Side-chain requirements for an antibody Fv against Immunity protein 53

The site on Immunity protein 53 posed a mixed chemical problem. Its strands and neighbouring loops placed aromatic and methionine side chains among charged and polar groups, so a binder had to cover nonpolar surface without leaving buried charges unpaired. All structures and binding effects described here were computed, and none was measured.

Target sequence: MIVRGWSNGSPRLSGAGYGLRLSAADRDQHFRREWTFVEIDLGPYGMTNVALSASFWRTCIELRCADVGHWLVAQQLAPWPKGAPPHLNLEHLGDARFRLTNQK

Starting Fv: VH: QVQLVQSGAEVKKPGASVKVSCKAFGYTSTHYRIHWVRQAPGQGLEWVGWIIMSDGSTNYAQKFQGRVTMTRDTSISTAYMELSRLRSDDTAVYYCARFVTARMSFDIWGQGTMVTVSS VL: DIQMTQSPSSVSASVGDRVTIACRASESVSGFFNWYQQRPGKAPQLLIYAASKLQSGVPSRFSGSGSGTDFTLTINSLQPEDFATYYCQQYSKGKATFGGGTKLEIK

Computed backbone of the complex, before any changes:
């Protein structure tokens, strides 16, 4: 699935305040409501785990994760100009496992 | 019944290898990861590593890197852990455990396999 | 690697008592934190996942709390079957780490 970078109002170069934003259609297709966490494979940057918040199932469909933020910075994709987040590939590997890659 | 069943106890000499099996029952094994955890007599739990049943990828604790090999046979829903160049301090009960990614926890454990390394 | 320091290493208590077991991680684990019970001669069993969520079939006298580096398991109104060893465990960056264990003994 294609996802967008997300940041809060005060993201940091450490990766804090970053994450991924999904569409409701992709969330409903690839995620389950009984899940507490998902795992994201960041390739050479290792594996990380993300809690699914209550807001993930409402209007704020975000996977908030500092390790994803660190990956975005290391890929030179963060920070980005307001309104111009990067597009990324989030591949569903089965179960609650995903792989994040740059869309290239 | 959802369960993990391990192979029987083994006695080995230093320098030998041991291979422990862990067979899954009552669930689809390729949907989960199997971790291995050992416990020396009177001691705590020590993580050894994991294998992803669907693709066979592994991750080992650094202490065991180069001595442990984890494999699986998806046709019989079975994971394996092989430990080589055994030492007396490898004497332990070896557990397999099902890891539930959505909960980041071990919800089902095998009964344990006692491996005794003695001269 | 994250180190888990569990305290106390042992505790003596009576049936009906309330017991609290603490665990400290060497760095923040962001709620990827679990508690296990191990009865003598048995495999461990999951009690608490995500710091505070009860595993199915676990009695409500067990509760977990904490965040960041400091976590607590509480057992209210101890029962005879609760005399066991308890382990905390974290999972991060593809690796699991267990605390040293707390042995809960009958007084």
């Amino acid at each position: 699935m294609i996802v967008r970078g997300w940041s809060n109002g005060s993201p940091r170069l450490s990766g804090a305040g970053y994450g991924l934003r999904l569409s409701a259609a992709d969330r409903d297709q690839h995620f389950r409501r009984e899940w507490t966490f998902v795992e994201i494979d960041l390739g050479p940057y290792g594996m990380t785990n993300v809690a699914l918040s209550a807001s993930f199932w409402r209007t704020c469909i975000e996977l908030r994760c500092a390790d994803v933020g660190h990956w975005l910075v290391a890929q030179q994709l963060a920070p980005w100009p307001k309104g111009a987040p990067p597009h990324l590939n989030l591949e569903h590997l089965g179960d609650a496992r995903f792989r994040l890659t740059n869309q290239k | 019944q959802v369960q993990l069943v391990q192979s029987g106890a083994e006695v080995k000499k230093p320098g030998a290898s041991v291979k422990v099996s862990c067979k899954a029952f009552g669930y689809t094994s390729t949907h989960y990861r199997i971790h291995w955890v050992r416990q020396a007599p009177g001691q705590g739990l020590e993580w050894v590593g994991w294998i992803i049943m669907s693709d066979g990828s592994t991750n080992y604790a650094q202490k065991f890197q180069g001595r442990v090999t984890m494999t699986r046979d998806t046709s019989i829903s079975t994971a394996y852990m092989e430990l080589s160049r055994l030492r007396s301090d490898d004497t332990a009960v070896y557990y397999c455990a099902r890891f539930v990614t959505a909960r980041m926890s071990f919800d089902i454990w095998g009964q344990g396999t006692m491996v005794t390394v003695s001269s | 690697d994250i180190q888990m320091t569990q305290s106390p290493s042992s505790v003596s208590a009576s049936v009906g008592d309330r017991v609290t077991i603490a665990c400290r991680a060497s760095e923040s684990v962001s709620g990827f934190f679990n508690w296990y019970q191990q009865r003598p001669g048995k495999a461990p069993q999951l009690l608490i996942y995500a710091a505070s969520k009860l595993q199915s079939g676990v009695p409500s006298r067990f509760s977990g709390s904490g965040s960041g580096t400091d976590f607590t398991l509480t057992i209210n109104s101890l029962q005879p079957e609760d005399f066991a060893t308890y382990y905390c465990q974290q999972y991060s960056k593809g690796k699991a780490t267990f605390g040293g264990g707390t042995k809960l003994e009958i007084k």

Binder residues are marked heavy or light and numbered sequentially along each chain; unmarked residues belong to the target. Each round mutated the current lead, initially the starting Fv.

Round 1 combined heavy R103A in CDR-H3 with light K53N in CDR-L2. The old residues grazed F37 and T36, respectively. Judged against the current lead, the pair conferred greatly diminished predicted binding and was dropped. The variant could not be placed reliably on the target, and such marginal contacts did not explain the loss.

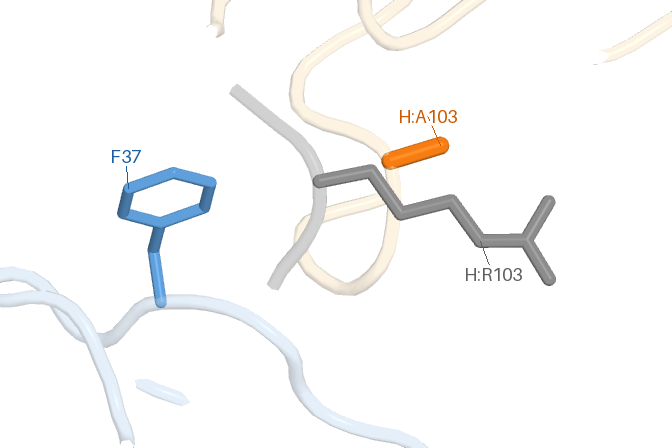
Heavy R103A beside target F37, with the old side chain gray, the new one orange and target residues blue. Each close-up shows one of several predicted models, with close polar atoms joined by dashes; the discussion ignores those that don't recur across predictions.

Round 2 paired heavy R103H, at the edge of F37, with light Y91G, which removed a CDR-L3 ring brushing E39 and N49. Predicted affinity stood below that of the lead. No dependable binding geometry emerged. Glycine may have loosened the loop, but the two effects were inseparable.

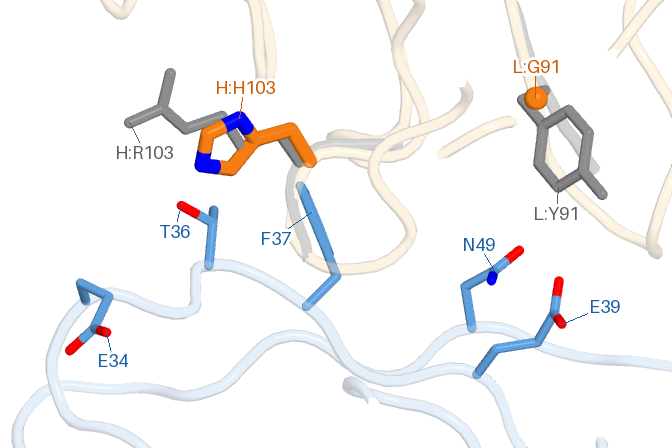
Heavy R103H and light Y91G near target F37, E39 and N49.

Round 3 tested light Y49N alone, replacing a framework tyrosine in faint contact with T36. The predicted result was a large regression from the lead, with the binding mode unresolved. The ring may have mattered mainly by supporting nearby binder loops, a role for which small, polar asparagine is poorly suited.

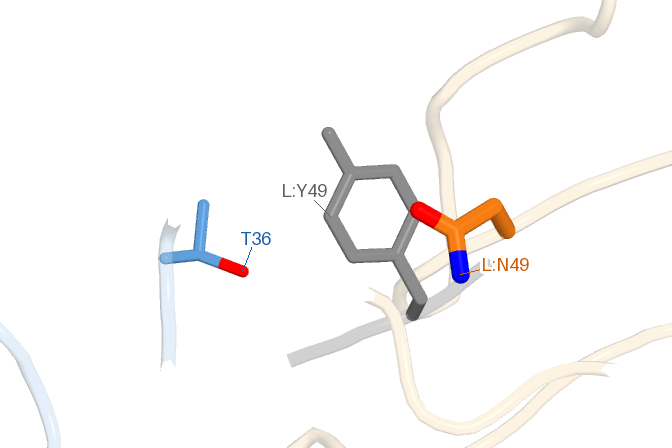
Light Y49N beside target T36.

Round 4 introduced heavy A102G and light K93L. The CDR-H3 alanine rested against W35 and made backbone-to-backbone hydrogen bonds with T36 and F37, while the CDR-L3 lysine just reached M47 and D67. With these mutations, the modelled interaction was undermined. The new contacts were uncertain; a more flexible backbone or the loss of positive charge near D67 could have contributed.

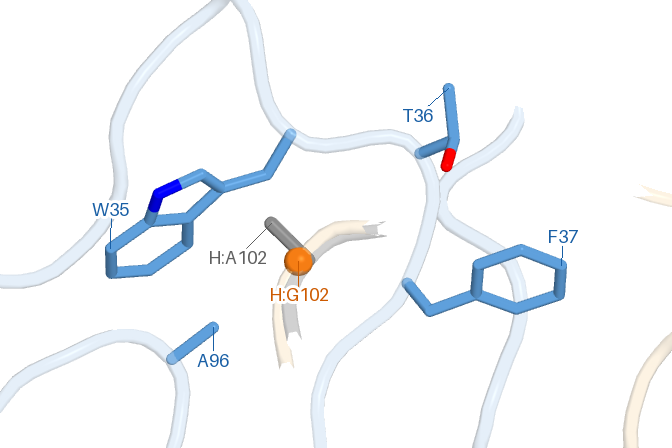
Heavy A102G among target W35, T36, F37 and A96.

Round 5 made heavy M104G, removing a CDR-H3 side chain that lay against F37 and N49. Compared with the lead, it gave much weaker predicted binding. No trustworthy complex was obtained. Glycine probably left a gap in the nonpolar packing and made the loop more mobile.

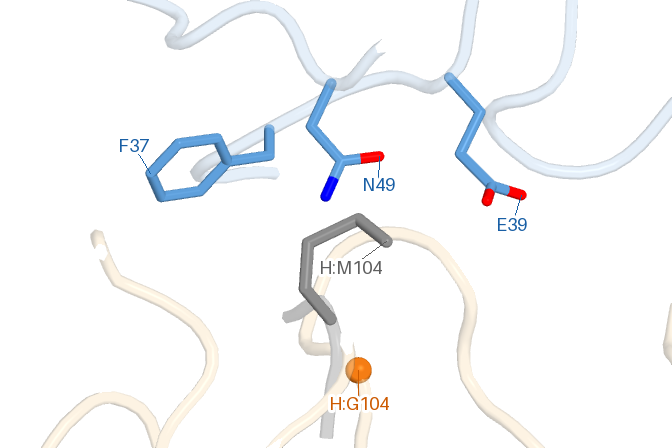
Heavy M104G near target F37, E39 and N49.

Round 6 joined heavy T101P to heavy A102G. The threonine hydrogen-bonded to D95 and contacted E39, A96 and R97, while the alanine met W35, T36 and F37. Expected affinity fell below that of the lead, which remained the starting Fv. The variant's placement was doubtful. Proline lacks the hydroxyl, and a proline-glycine pair may have reshaped the loop.

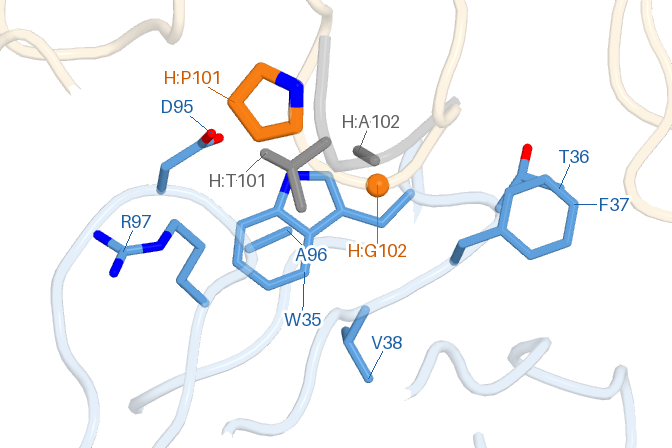
Heavy T101P and A102G, laid onto the earlier design's pose, near target W35, T36, F37 and D95.

Round 7 tested light G31V in CDR-L1, where glycine scarcely met F37. The predicted outcome was a large improvement, and the variant became the current lead. Valine packed against F37, probably covering aromatic surface that glycine had left exposed. Elsewhere, light Y91 gained a hydrogen bond to E39 and a backbone hydrogen bond to N49, and heavy M104 replaced heavy T101 in packing against E39.

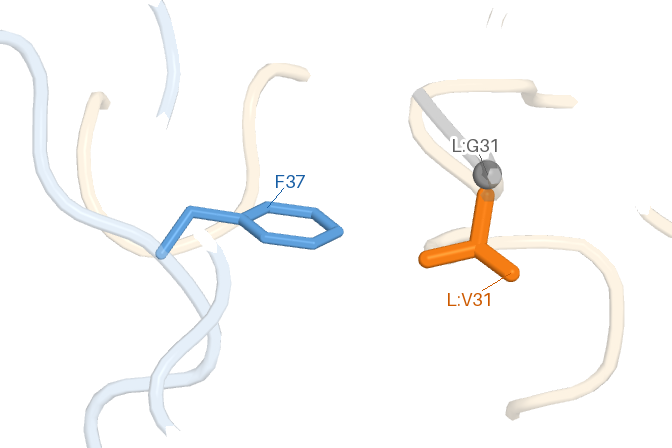
Light G31V beside target F37.

Round 8 combined heavy S54N, at a CDR-H2 serine skimming R97, with heavy T101N, at the threonine bonded to D95 and resting on A96 and R97. The modelled interaction was severely undermined. Heavy N54 made no lasting contact, while heavy N101 lay against W35 and F37 and hydrogen-bonded with T36 and the F37 backbone. Heavy W50 also left M47, suggesting a shifted binding mode whose new bonds did not repay the losses.

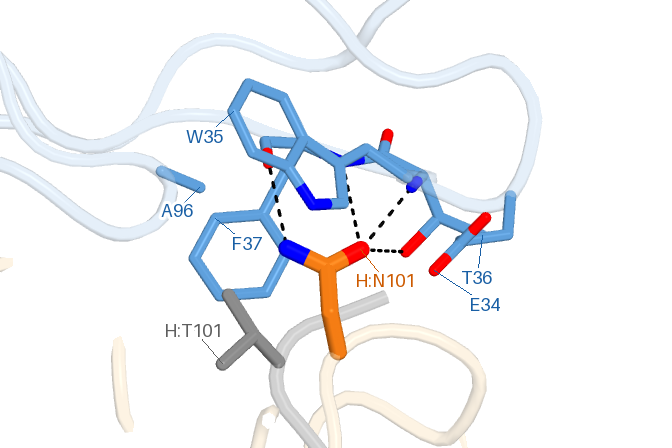
Heavy T101N near target W35, T36 and F37, with the old binder laid onto the new pose.

Round 9 paired heavy A102G, removing the methyl group beside W35, with light K53I at the fringe of T36. Judged against the lead, predicted binding was greatly diminished. Glycine kept the backbone hydrogen bonds but lost the W35 packing, and isoleucine remained peripheral. The lead's salt bridge between light K93 and D67 also disappeared. Either loss could have contributed.

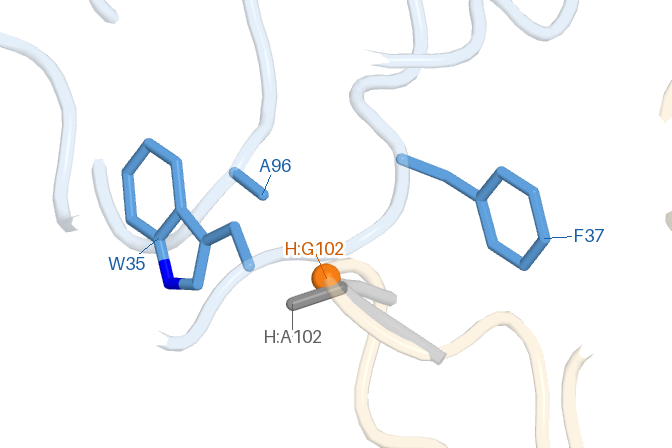
Heavy A102G near target W35, F37 and A96.

Round 10 introduced light S92T and light K93R. The serine grazed N49, and the lysine formed the salt bridge with D67. Predicted affinity stood above that of the lead, and both mutations were carried forward. The new residues made the same kinds of contact, leaving the gain unexplained. Arginine's broad guanidinium group may have engaged the carboxylate better, or branched threonine may have steadied the loop.

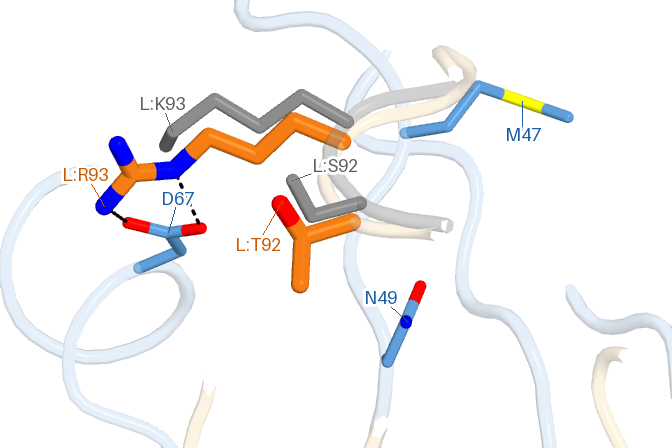
Light S92T and K93R near target M47, N49 and D67.

Round 11 made heavy W50F, at the CDR-H2 ring covering M47, and light R93T, at the partner of D67. The computed result was a large regression from the lead. Phenylalanine still covered M47, but threonine merely brushed that residue and formed no salt bridge. Light Y91 lost its bond to E39 and light F32 its packing against V50, although heavy T101 gained contact with E39 and R97. The missing charge pair was a plausible cause, though not an isolated one.

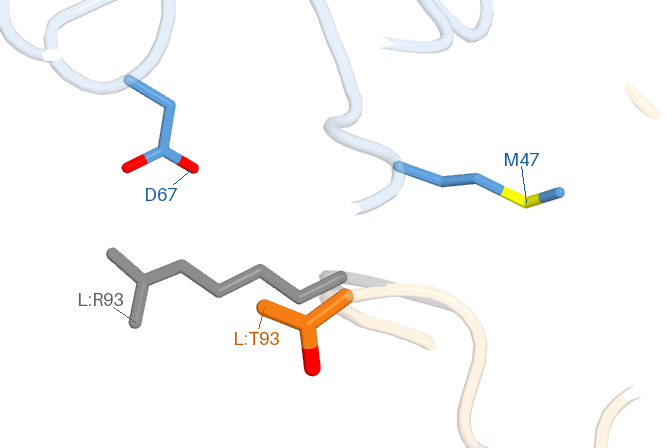
Light R93T near target M47 and D67.

Round 12 combined light T92Q and light G94M, at CDR-L3 positions in slight contact with N49 and M47, respectively. Owing to these changes, the predicted interaction was badly weakened. The complex could not be modelled reliably. Longer side chains may have crowded the loop, or its shape may have required glycine.

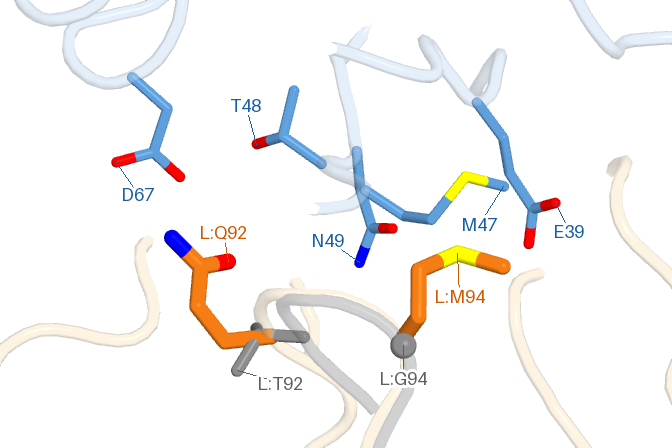
Light T92Q and G94M near target M47, T48 and N49.

Round 13 paired light A50V, at a CDR-L2 alanine set against F37, with light T92S at the margin of N49. Relative to the lead, they conferred much poorer predicted binding. The binder's orientation was left uncertain. Valine may have been too bulky for this side of F37, although the return to serine could also have contributed.

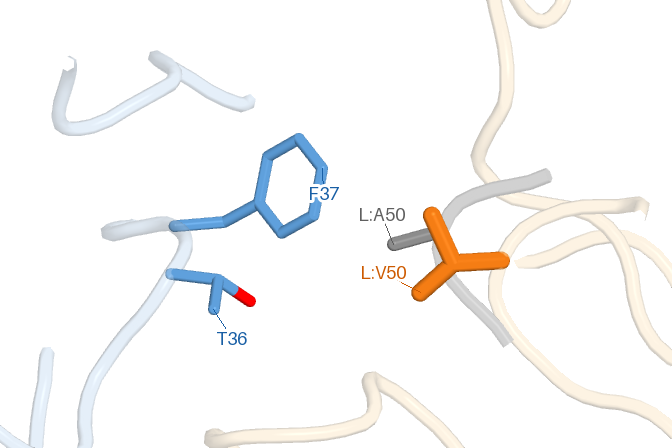
Light A50V beside target T36 and F37.

Round 14 introduced heavy M104L and heavy F106L. The methionine contacted F37, E39 and N49, whereas the phenylalanine had no persistent target contact. Expected affinity rose above that of the lead, and both mutations were kept. Heavy L104 packed against F37 and N49 but not E39, heavy L106 stayed off the target, and light F32 lost its packing against V50. These contacts did not explain the gain; less flexible leucine at heavy 104 or altered packing within the Fv might have helped.

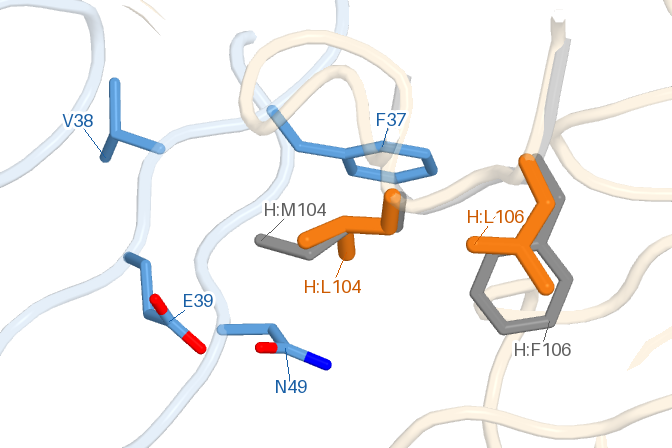
Heavy M104L and F106L with target F37, E39 and N49.

Round 15 combined heavy H31G, at a CDR-H1 histidine grazing D95, with heavy T101F, at the threonine that hydrogen-bonded to D95 and touched A96. The prediction was a large step back from the lead. Glycine remained marginal, while phenylalanine lay against D95 and R97 without the hydrogen bond. A nonpolar ring probably suited these charged neighbours poorly.

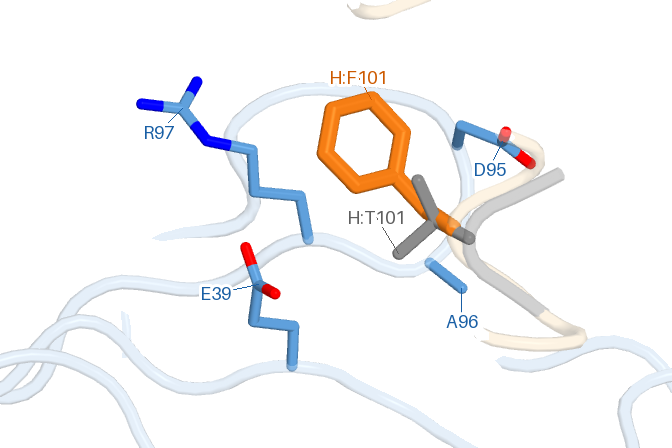
Heavy T101F among target E39, D95, A96 and R97.

Round 16 made heavy R33T and heavy R103L. The first arginine, in CDR-H1, formed a salt bridge with E39 close to the like-charged R97, and the second skimmed F37. With both replaced, the modelled interaction was strongly undermined. Threonine held no stable contact and leucine only brushed T36 and F37. Heavy W50 lost M47, while heavy T101 gained R97. Losing the salt bridge may have outweighed any relief from repulsion.

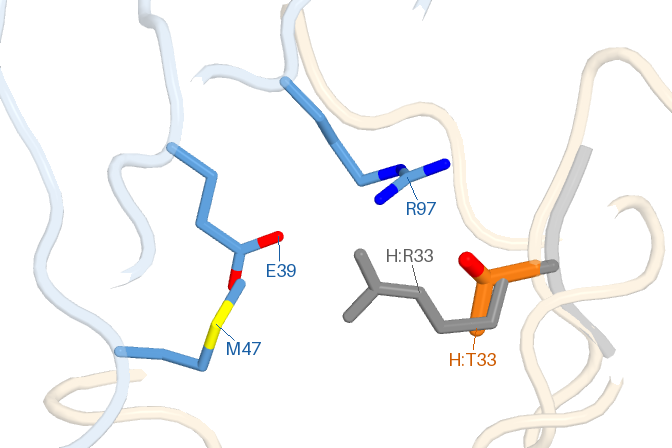
Heavy R33T near target E39, M47 and R97.

The best design overall came from round 14 and carried light G31V, S92T and K93R with heavy M104L and F106L. Its interface was modelled with confidence, and its predicted binding was far better than that of the starting Fv.

Final Fv: VH: QVQLVQSGAEVKKPGASVKVSCKAFGYTSTHYRIHWVRQAPGQGLEWVGWIIMSDGSTNYAQKFQGRVTMTRDTSISTAYMELSRLRSDDTAVYYCARFVTARLSLDIWGQGTMVTVSS VL: DIQMTQSPSSVSASVGDRVTIACRASESVSVFFNWYQQRPGKAPQLLIYAASKLQSGVPSRFSGSGSGTDFTLTINSLQPEDFATYYCQQYTRGKATFGGGTKLEIK

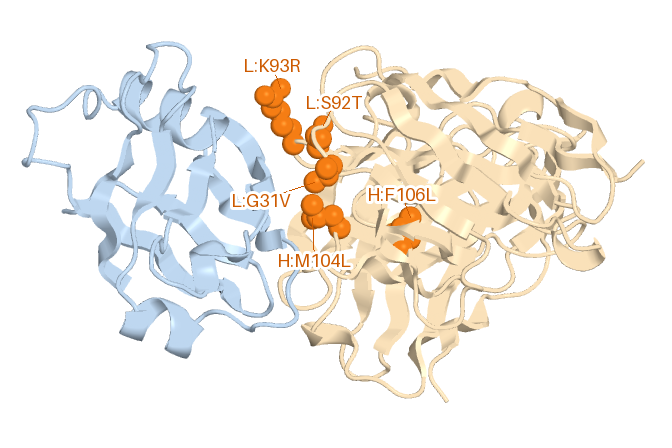
The final complex, with the target pale blue, the binder pale orange and side chains that differ from the start as orange spheres.

Overall, the predictions favored nonpolar side chains around target F37: valine at light 31, phenylalanine at light 32, alanine at light 50 and leucine at heavy 104. Only the valine's benefit was isolated. Heavy A102 added packing against W35 and backbone bonds to T36 and F37, while heavy W50 covered M47. Around this core, the favored design gave each acidic residue a partner: heavy R33 and light Y91 for E39, light R93 for D67, and the small, polar heavy T101 for D95.

The predictions disfavored glycine at heavy 104 and asparagine at light 49, each tested alone. Paired mutations argued more tentatively against glycine at heavy 102, added bulk at light 50 or 94, replacement of heavy T101 or light Y91, and removal of positive charge from heavy 33, heavy 103, light 53 or light 93.